# Shaping a minibinder for a ZRK2-like pseudokinase

A phenylalanine in one of the target's loops lies at the heart of this site, with successive turns of the starting binder's second helix resting against it. The target is the non-functional pseudokinase ZRK2-like from Juglans regia, and its partner is a 63-residue minibinder. All structures and binding effects here are computed, and none has been tested by experiment.

Target sequence: MAREIANAISYLHTAFSRPIIHNNIEPQNIFIDCHGVPKLTGFSNSLIIPEGETHVKDDSYDRKFSWPRRLLCPHYRKTGCITEKTDVYSFGVTLLRILATNTKVYPVILAGELRGAGVEQQIQAVRDLAIRCMKEEPMERPTMVDVTKELRRIEKSIP

Starting binder: MPDEPMTLEEFRRRAEASGSKQEAKRAFFEFIETLFLAGSLDGEEGQAAMTILEAVQARLARQ

Modelled complex:
């Protein structure tokens, strides 16, 4: 589940002629369809990085985020700059939120791929990945391609 | 979600009829969301939509 969403985000960042930034990665924008397949939604804040540019500067008062401001990307909060690494940060927050709510009862987004022997080690690996996604400095954060690869590695580590 | 998914041709019509770059961009992301909900991430329709959007925005910039 988490890997499917990470792959969708990496597709937005890399597959088009210009990077697309979702800019609102959060649990409410992950829809589980009638076949149990997770789908990324909620593109109302989404942006396209212009040719020759590395970022978009946010100049809108009308953006609506579900996350409180203290959980938004710190680079965005300081500078108003939106990049691929803005989505990486929000994905990290989303992973930690899911892990915190799924400790005992409903690990819906992660559960199917991470259950079984060694679950505690896999949960720690996902937590560590989320922390890397939330590094203060955007350049220290992995790309969503790297995140997708790491989630696949964690899934395959099931004994 | 829309009751009727936007097709690429419907996106083209909306984008080409748009009076502003922002209006065209909004239509583009409505279309992209339709592709993501359908699981259609193979790229052909998404790439076509990006090409259409870029052409429309270039035209609007000249006006």
């Amino acid at each position: 589940m988490a890997r499917e969403i990470a792959n969708a985000i990496s597709y937005l960042h890399t597959a088009f002629s210009r990077p697309i930034i979702h800019n609102n990665i959060e649990p409410q924008n992950i829809f589980i369809d009638c076949h149990g397949v997770p789908k990324l939604t909620g593109f109302s804040n989404s942006l396209i990085i212009p040719e020759g540019e590395t970022h978009v500067k946010d100049d809108s008062y009308d953006r609506k985020f579900s996350w409180p401001r203290r959980l938004l990307c710190p680079h965005y909060r300081k500078t108003g700059c939106i990049t691929e690494k803005t989505d990486v940060y929000s994905f990290g927050v989303t992973l930690l939120r899911i892990l915190a709510t799924n400790t005992k009862v409903y690990p819906v987004i992660l559960a199917g791929e991470l259950r079984g022997a060694g679950v505690e080690q896999q949960i720690q690996a996902v937590r560590d990945l989320a922390i890397r996604c939330m590094k203060e400095e955007p350049m220290e954060r992995p790309t969503m391609v790297d995140v997708t690869k790491e989630l696949r590695r964690i899934e395959k580590s099931i004994p | 979600m829309p009751d009727e998914p936007m097709t690429l041709e419907e996106f083209r019509r909306r984008a080409e009829a748009s009076g502003s770059k922002q209006e065209a961009k909004r239509a583009f992301f409505e279309f992209i969301e339709t592709l993501f909900l359908a699981g259609s991430l193979d790229g052909e329709e998404g790439q076509a939509a990006m090409t259409i959007l870029e052409a429309v925005q270039a035209r609007l910039a000249r006006q």

Every substitution is in the binder. Each design is built from and compared with the reference, the best design so far, which is initially the starting binder.

## Design 1: F29->S

Q: Binder F29, in helix 2, lies against target I20, F43, S46, L47 and I48. Is F29->S predicted to disrupt association with the target?

A: Yes, modelled association is disrupted. Serine still touches target F43 and hydrogen-bonds to its backbone and to S46, but loses I20, L47 and I48. The new bonds probably repay only part of the lost hydrophobic packing.

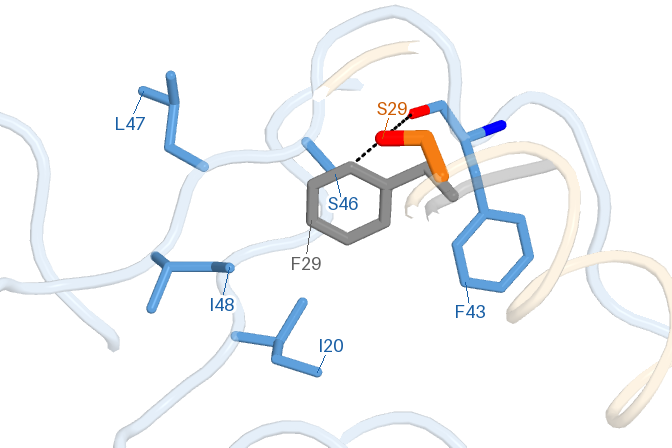
F29->S with target I20, F43, S46, L47 and I48, showing the old side chain in gray, the new in orange and target residues in blue. Here and below, any dashes link polar atoms that lie close in one sampled model; the text follows the consensus of the predictions, so the two can differ.

## Design 2: D42->T, Q47->D and A61->S

Q: Binder loop residue D42 grazes target Y11. In helix 3, Q47 touches target F16 and hydrogen-bonds to the A15 backbone, while binder A61 has no lasting contact. Is the D42->T, Q47->D, A61->S variant predicted to bind more tightly than the reference?

A: Yes, more tightly in the model, and it becomes the reference. D47 hydrogen-bonds to both the backbone and side chain of target S17, a good fit for a short carboxylate. Binder T42 makes only glancing contact and S61 nothing steady, so D47 is a plausible contributor, though it is not tested alone.

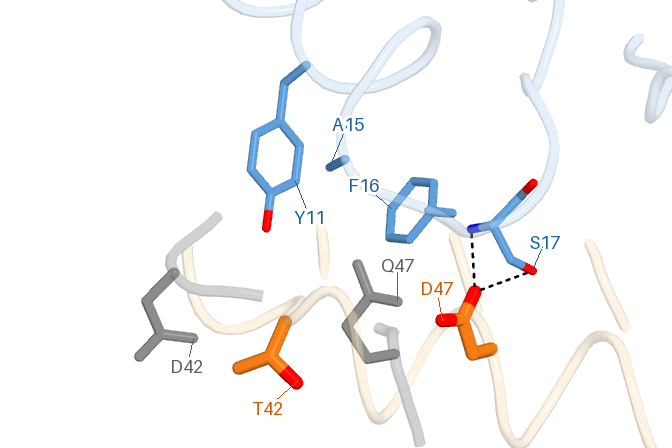
Q47->D and D42->T with target Y11, A15, F16 and S17.

## Design 3: E33->R

Q: Binder E33, in helix 2, touches target T41 and F43 and hydrogen-bonds to T41 and the G42 backbone. With respect to the target, is the E33->R variant expected to bind more tightly than the reference?

A: No; predicted binding is much weaker. Arginine keeps only the contact with target F43. This loop seems to need a hydrogen-bond acceptor, which the long, positive side chain cannot supply.

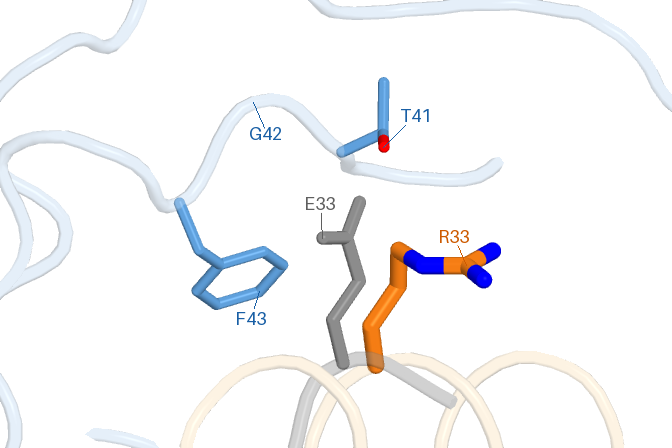
E33->R with target T41, G42 and F43.

## Design 4: M50->V

Q: Binder M50, in helix 3, nestles among target F16, R18, I20 and I48. Is the modelled interaction likely to be reinforced by M50->V?

A: No, likely undermined. Valine touches only target R18 and is probably too short to reach the hydrophobic residues.

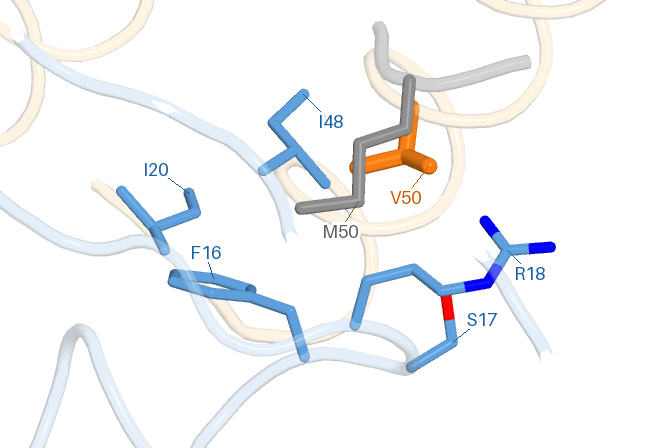
M50->V with target F16, R18, I20 and I48.

## Design 5: I32->V and L37->F

Q: In binder helix 2, I32 brushes target I20 and F43. L37 touches target F31, K39 and T41, and its backbone hydrogen-bonds to K39. Should I32->V with L37->F be considered a predicted gain-of-binding variant?

A: No, it loses a great deal of predicted binding. V32 remains peripheral, and F37 keeps target F31 and K39 but loses T41. The ring may be too bulky, or valine may loosen the binder's own packing; their effects cannot be separated.

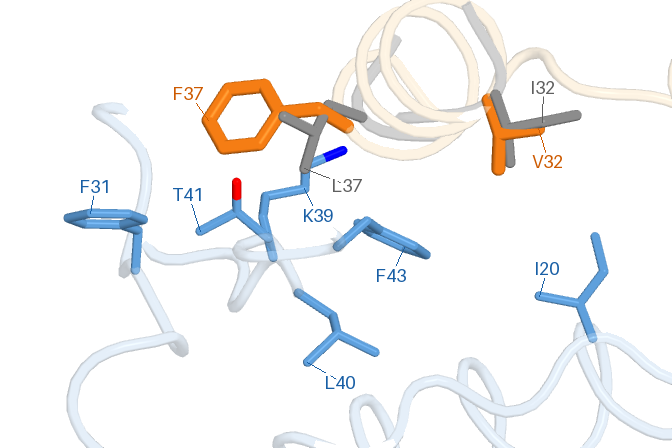
L37->F and I32->V with target I20, F31, K39, T41 and F43.

## Design 6: F28->I and L37->D

Q: Binder F28, in helix 2, rests on target I20 and I48, while binder L37 meets target F31, K39 and T41. Are F28->I and L37->D predicted to disrupt association?

A: Yes, modelled association is severely disrupted. The binder cannot be placed reliably, so its new contacts are unknown. Removing a ring from one hydrophobic patch and bringing a charge to another could both be costly.

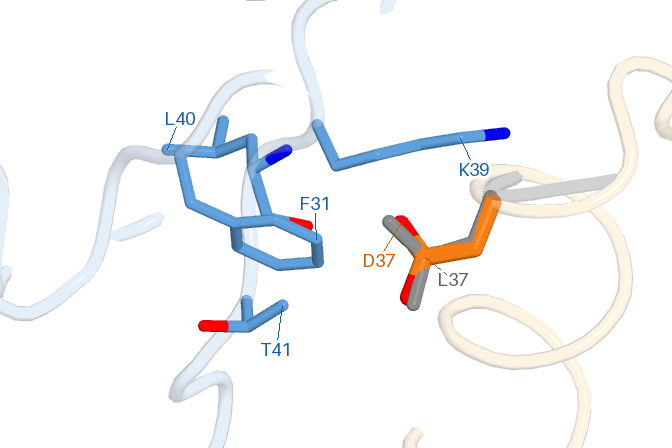
L37->D with target F31, K39, L40 and T41.

## Design 7: F29->L

Q: In this reference, binder F29 touches target I20, F43, S46 and L47. Is the F29->L variant predicted to bind more tightly?

A: No, far less tightly in the model. Leucine reaches only target S46, and binder D47 loses a hydrogen bond to target S17. Hydrophobicity alone appears insufficient: leucine has neither the ring's broad face nor serine's compensating hydroxyl.

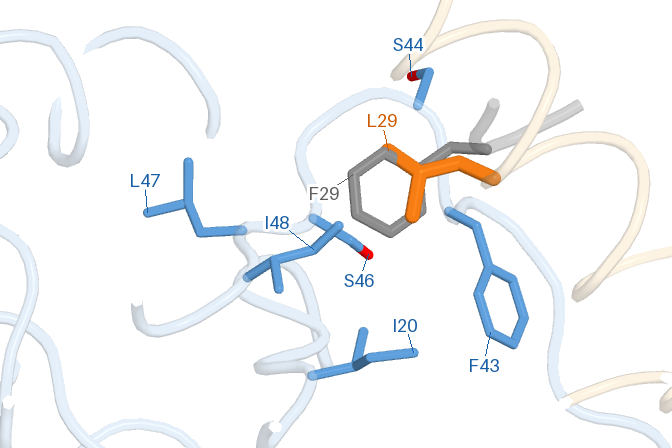
F29->L with target I20, F43, S46, L47 and I48.

## Design 8: K25->R, F29->L and L37->F

Q: Along binder helix 2, K25 skims target S46 and L47, F29 meets target I20, F43, S46 and L47, and L37 meets target F31, K39 and T41. Is the K25->R, F29->L, L37->F variant expected to hold the target more tightly than the reference does?

A: No; predicted binding is much weaker. R25 hydrogen-bonds to the target's S46 backbone and F37 keeps leucine's partners, but L29 again reaches only target S46. Since F29->L alone brings a large predicted loss, it could account for this one.

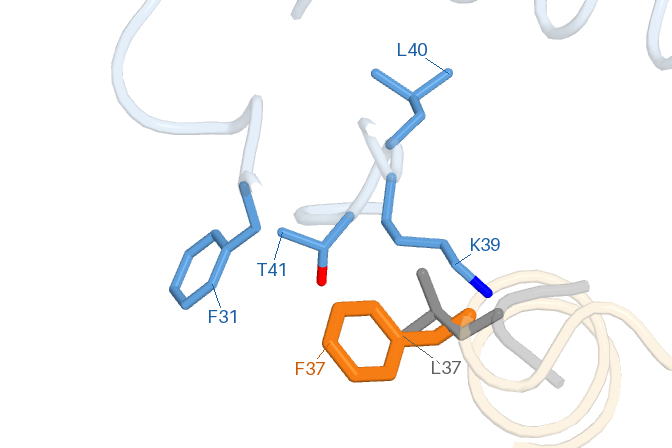
L37->F with target F31, K39, L40 and T41.

## Design 9: L41->I and E54->A

Q: Binder loop residue L41 touches target F16, and its backbone hydrogen-bonds to target Y11. Binder E54, in helix 3, forms a salt bridge with target R18. Is the modelled interaction likely to be reinforced by L41->I and E54->A?

A: No, likely undermined by a wide margin. I41 keeps leucine's contacts and adds packing against target Y11, but A54 loses the bridge, and binder E33 loses its hydrogen bond to target T41. The missing charge pair is a plausible cause, although neither substitution is isolated.

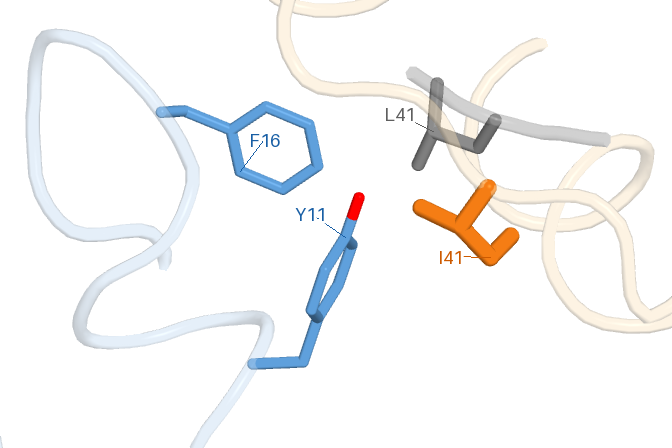
L41->I with target Y11 and F16.

## Design 10: K25->Y and D47->Y

Q: Binder K25 lightly contacts target S46 and L47, while binder D47 touches target F16 and hydrogen-bonds to S17. Should K25->Y with D47->Y be considered a predicted gain-of-binding variant?

A: No, predicted binding falls sharply. Y25 lies against target L47 and I48 and hydrogen-bonds to the I48 backbone. Y47 still touches target F16 and S17, but without hydrogen bonds. That loss, or the added bulk of either ring, may outweigh the new contacts.

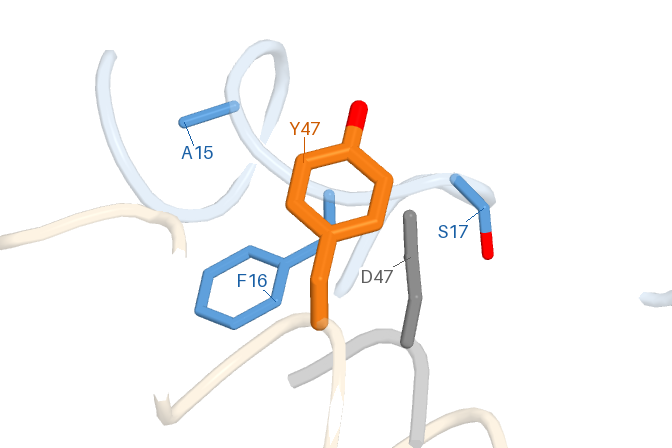
D47->Y with target A15, F16 and S17.

## Design 11: M50->Y

Q: Binder M50 spans target F16, R18, I20 and I48. Is M50->Y predicted to disrupt association?

A: Yes, modelled association is disrupted. Tyrosine keeps target R18 and I48 but misses F16 and I20, and binder F28 also loses target I20. With both valine and tyrosine falling short, this hollow seems to suit a long, flexible, unbranched side chain.

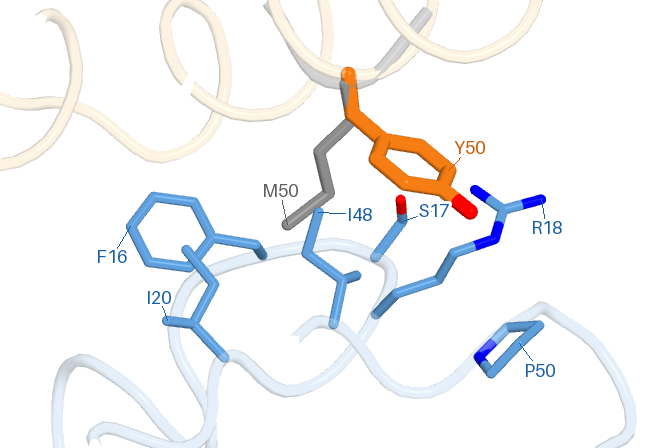
M50->Y with target F16, R18, I20 and I48.

## Design 12: L41->I and D47->Y

Q: Binder L41 and D47 both touch target F16 and hydrogen-bond to target Y11 and S17, respectively. Is the L41->I, D47->Y variant predicted to bind more tightly than the reference?

A: No, less tightly in the model. I41 shifts its packing from target F16 to Y11, and Y47 again lacks the hydrogen bonds to target S17. Their repeated loss suggests that aspartate matters, though tyrosine is not tried alone.

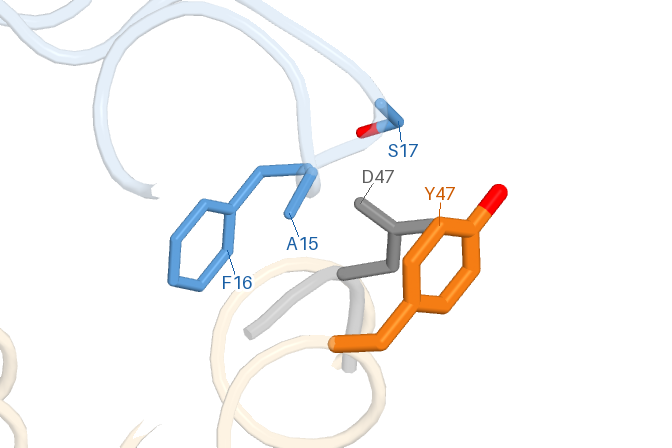
D47->Y with target A15, F16 and S17.

## Design 13: F28->I, F36->I and T42->M

Q: In binder helix 2, F28 meets target I20 and I48, and F36 meets target A8, L12 and F43. Binder T42 grazes target Y11 and F16. With respect to the target, is the F28->I, F36->I, T42->M variant expected to bind more tightly than the reference?

A: No; predicted binding is much weaker. No dependable arrangement of the complex emerges. Replacing both rings with smaller, branched side chains probably strips away hydrophobic packing, but no single substitution can be blamed.

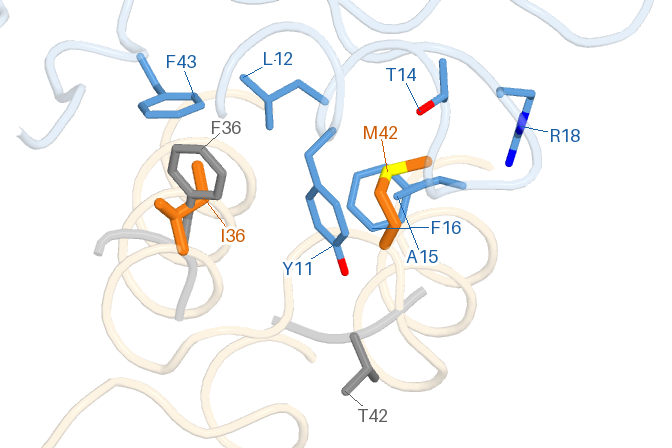
F36->I and T42->M, laid onto the earlier design's pose, with target Y11, L12, F16 and F43.

## Design 14: L37->I

Q: Binder L37 sits against target F31, K39 and T41. Is the modelled interaction likely to be reinforced by L37->I?

A: No, likely left as is, and the reference keeps leucine. Isoleucine touches target F31 and T41 and preserves the backbone hydrogen bond to K39. An aliphatic side chain of the same size apparently serves about as well.

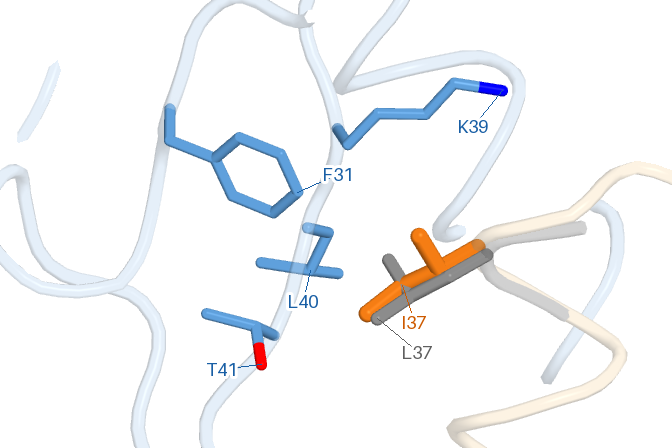
L37->I with target F31, K39, L40 and T41.

## Design 15: G43->P

Q: Binder G43, at the start of helix 3, only brushes target Y11, A15 and F16. Should G43->P be considered a predicted gain-of-binding variant?

A: Yes, it gains predicted binding and becomes the reference. Proline settles against target A15. Besides adding nonpolar contact, its ring may steady the start of the helix, where proline is often well tolerated.

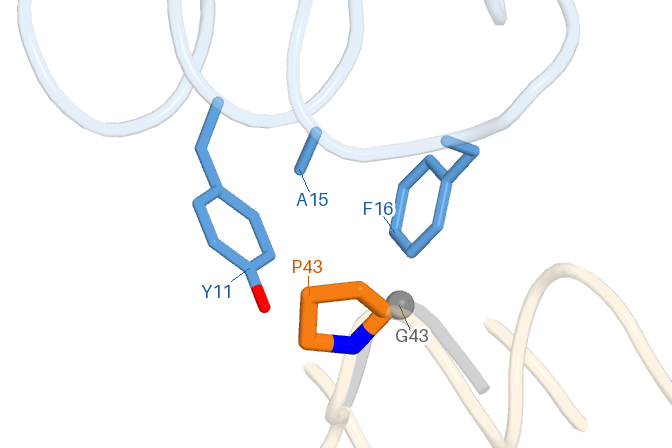
G43->P with target Y11, A15 and F16.

## Design 16: F29->T, F36->V and L41->F

Q: Binder F29 now touches target I20, F43, S46, L47 and I48. Binder F36 meets target A8, L12 and F43, and binder L41 engages target Y11 and F16. Are F29->T, F36->V and L41->F predicted to disrupt association?

A: Yes, modelled association is greatly disrupted. T29 and V36 retain only target F43, while F41 touches target Y11 without the backbone hydrogen bond. The smaller side chains probably leave hydrophobic surface uncovered, though each substitution's share is unknown.

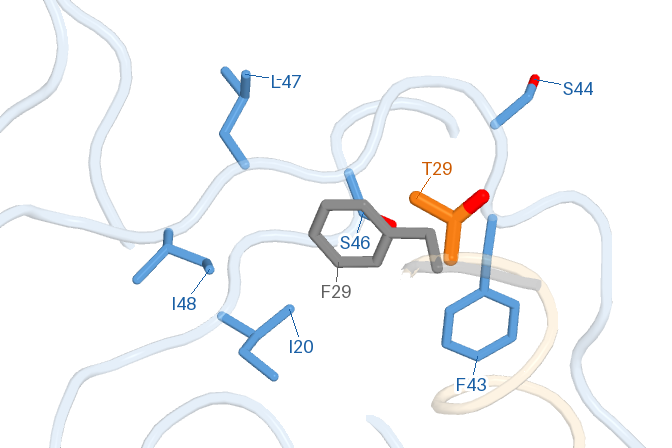
F29->T with target I20, F43, S46, L47 and I48.

## Design 17: F29->S

Q: Binder F29 still covers target I20, F43, S46, L47 and I48. With binder D47 and P43 now present, is the F29->S variant predicted to bind more tightly than the reference?

A: No, less tightly in the model. Serine again hydrogen-bonds to target S46 and the F43 backbone, and binder P43 loses target A15. The improvements elsewhere do not seem to make the ring dispensable.

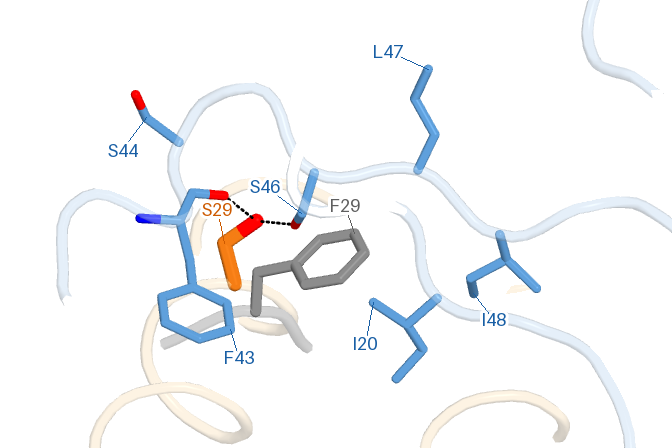
F29->S with target I20, F43, S46, L47 and I48.

## Design 18: F29->V and P43->F

Q: Binder F29 rests on target I20, F43 and S46 through I48, and binder P43 on target A15. Is the F29->V, P43->F variant expected to hold the target more tightly than the reference does?

A: No; predicted binding is much weaker. The binder's placement is too uncertain to reveal contacts. The result fits the other replacements of binder F29, although exchanging proline for a bulky ring may also contribute.

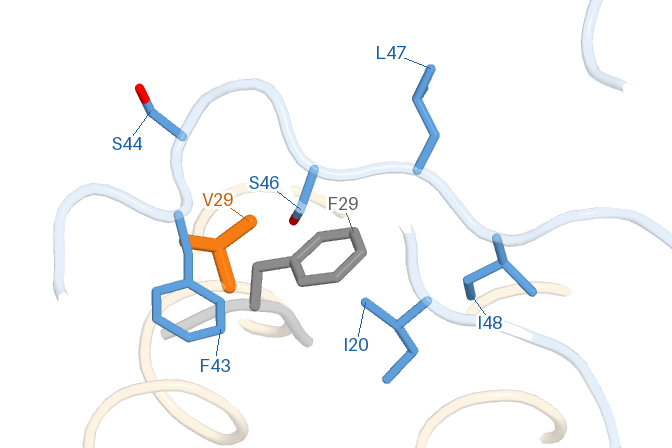
F29->V with target I20, F43, S46, L47 and I48.

## Design 19: E45->I and E54->D

Q: In binder helix 3, E45 has no lasting target contact, and E54 forms a salt bridge with target R18. Is the modelled interaction likely to be reinforced by E45->I and E54->D?

A: Yes, likely reinforced, and both substitutions enter the reference. D54 keeps the bridge with a shorter side chain, while I45 makes no steady contact. The contacts do not explain the gain or show which substitution supplies it.

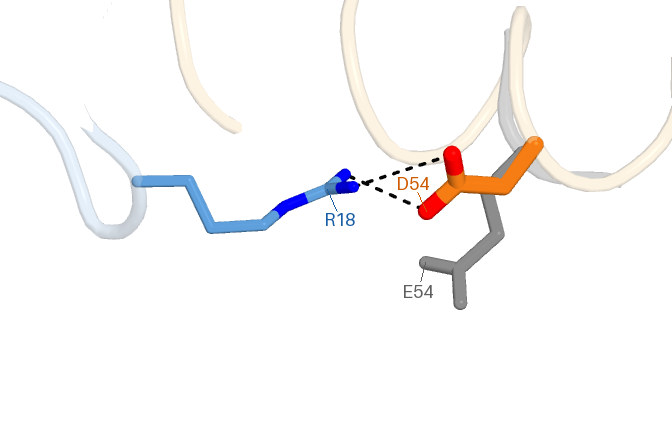
E54->D with target R18.

## The resulting binder

Design 19 is the best overall and is predicted to bind far better than the starting binder. It carries D42->T, G43->P, E45->I, Q47->D, E54->D and A61->S, and its interface is modelled with confidence.

Final binder: MPDEPMTLEEFRRRAEASGSKQEAKRAFFEFIETLFLAGSLTPEIGDAAMTILDAVQARLSRQ

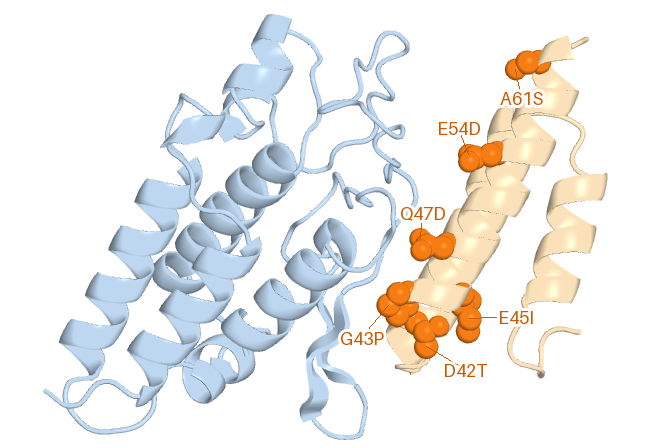
The whole final complex, with the target in pale blue, the binder in pale orange and side chains that differ from the start as orange spheres.

## What this target wants

The predictions favor a hydrophobic center built around target F43. Binder position 29 does best with phenylalanine, position 50 with flexible methionine reaching target F16 and I20, and position 37 with leucine or isoleucine beside target F31. Binder F28, F36 and L41 also look worth keeping, though that evidence comes only from combined substitutions.

Around this center, the predictions favor acidic side chains with specific partners: binder E33 with target T41 and G42, binder D47 with target S17, and binder D54 with target R18. Of these, only position 33 is tested alone. Proline is favored at binder position 43, against target A15.

They disfavor removing the ring at binder position 29, even for leucine, placing arginine at 33, and using valine or tyrosine at 50. With less certainty, they also argue against phenylalanine or aspartate at 37, tyrosine at 47 and loss of the charge at 54.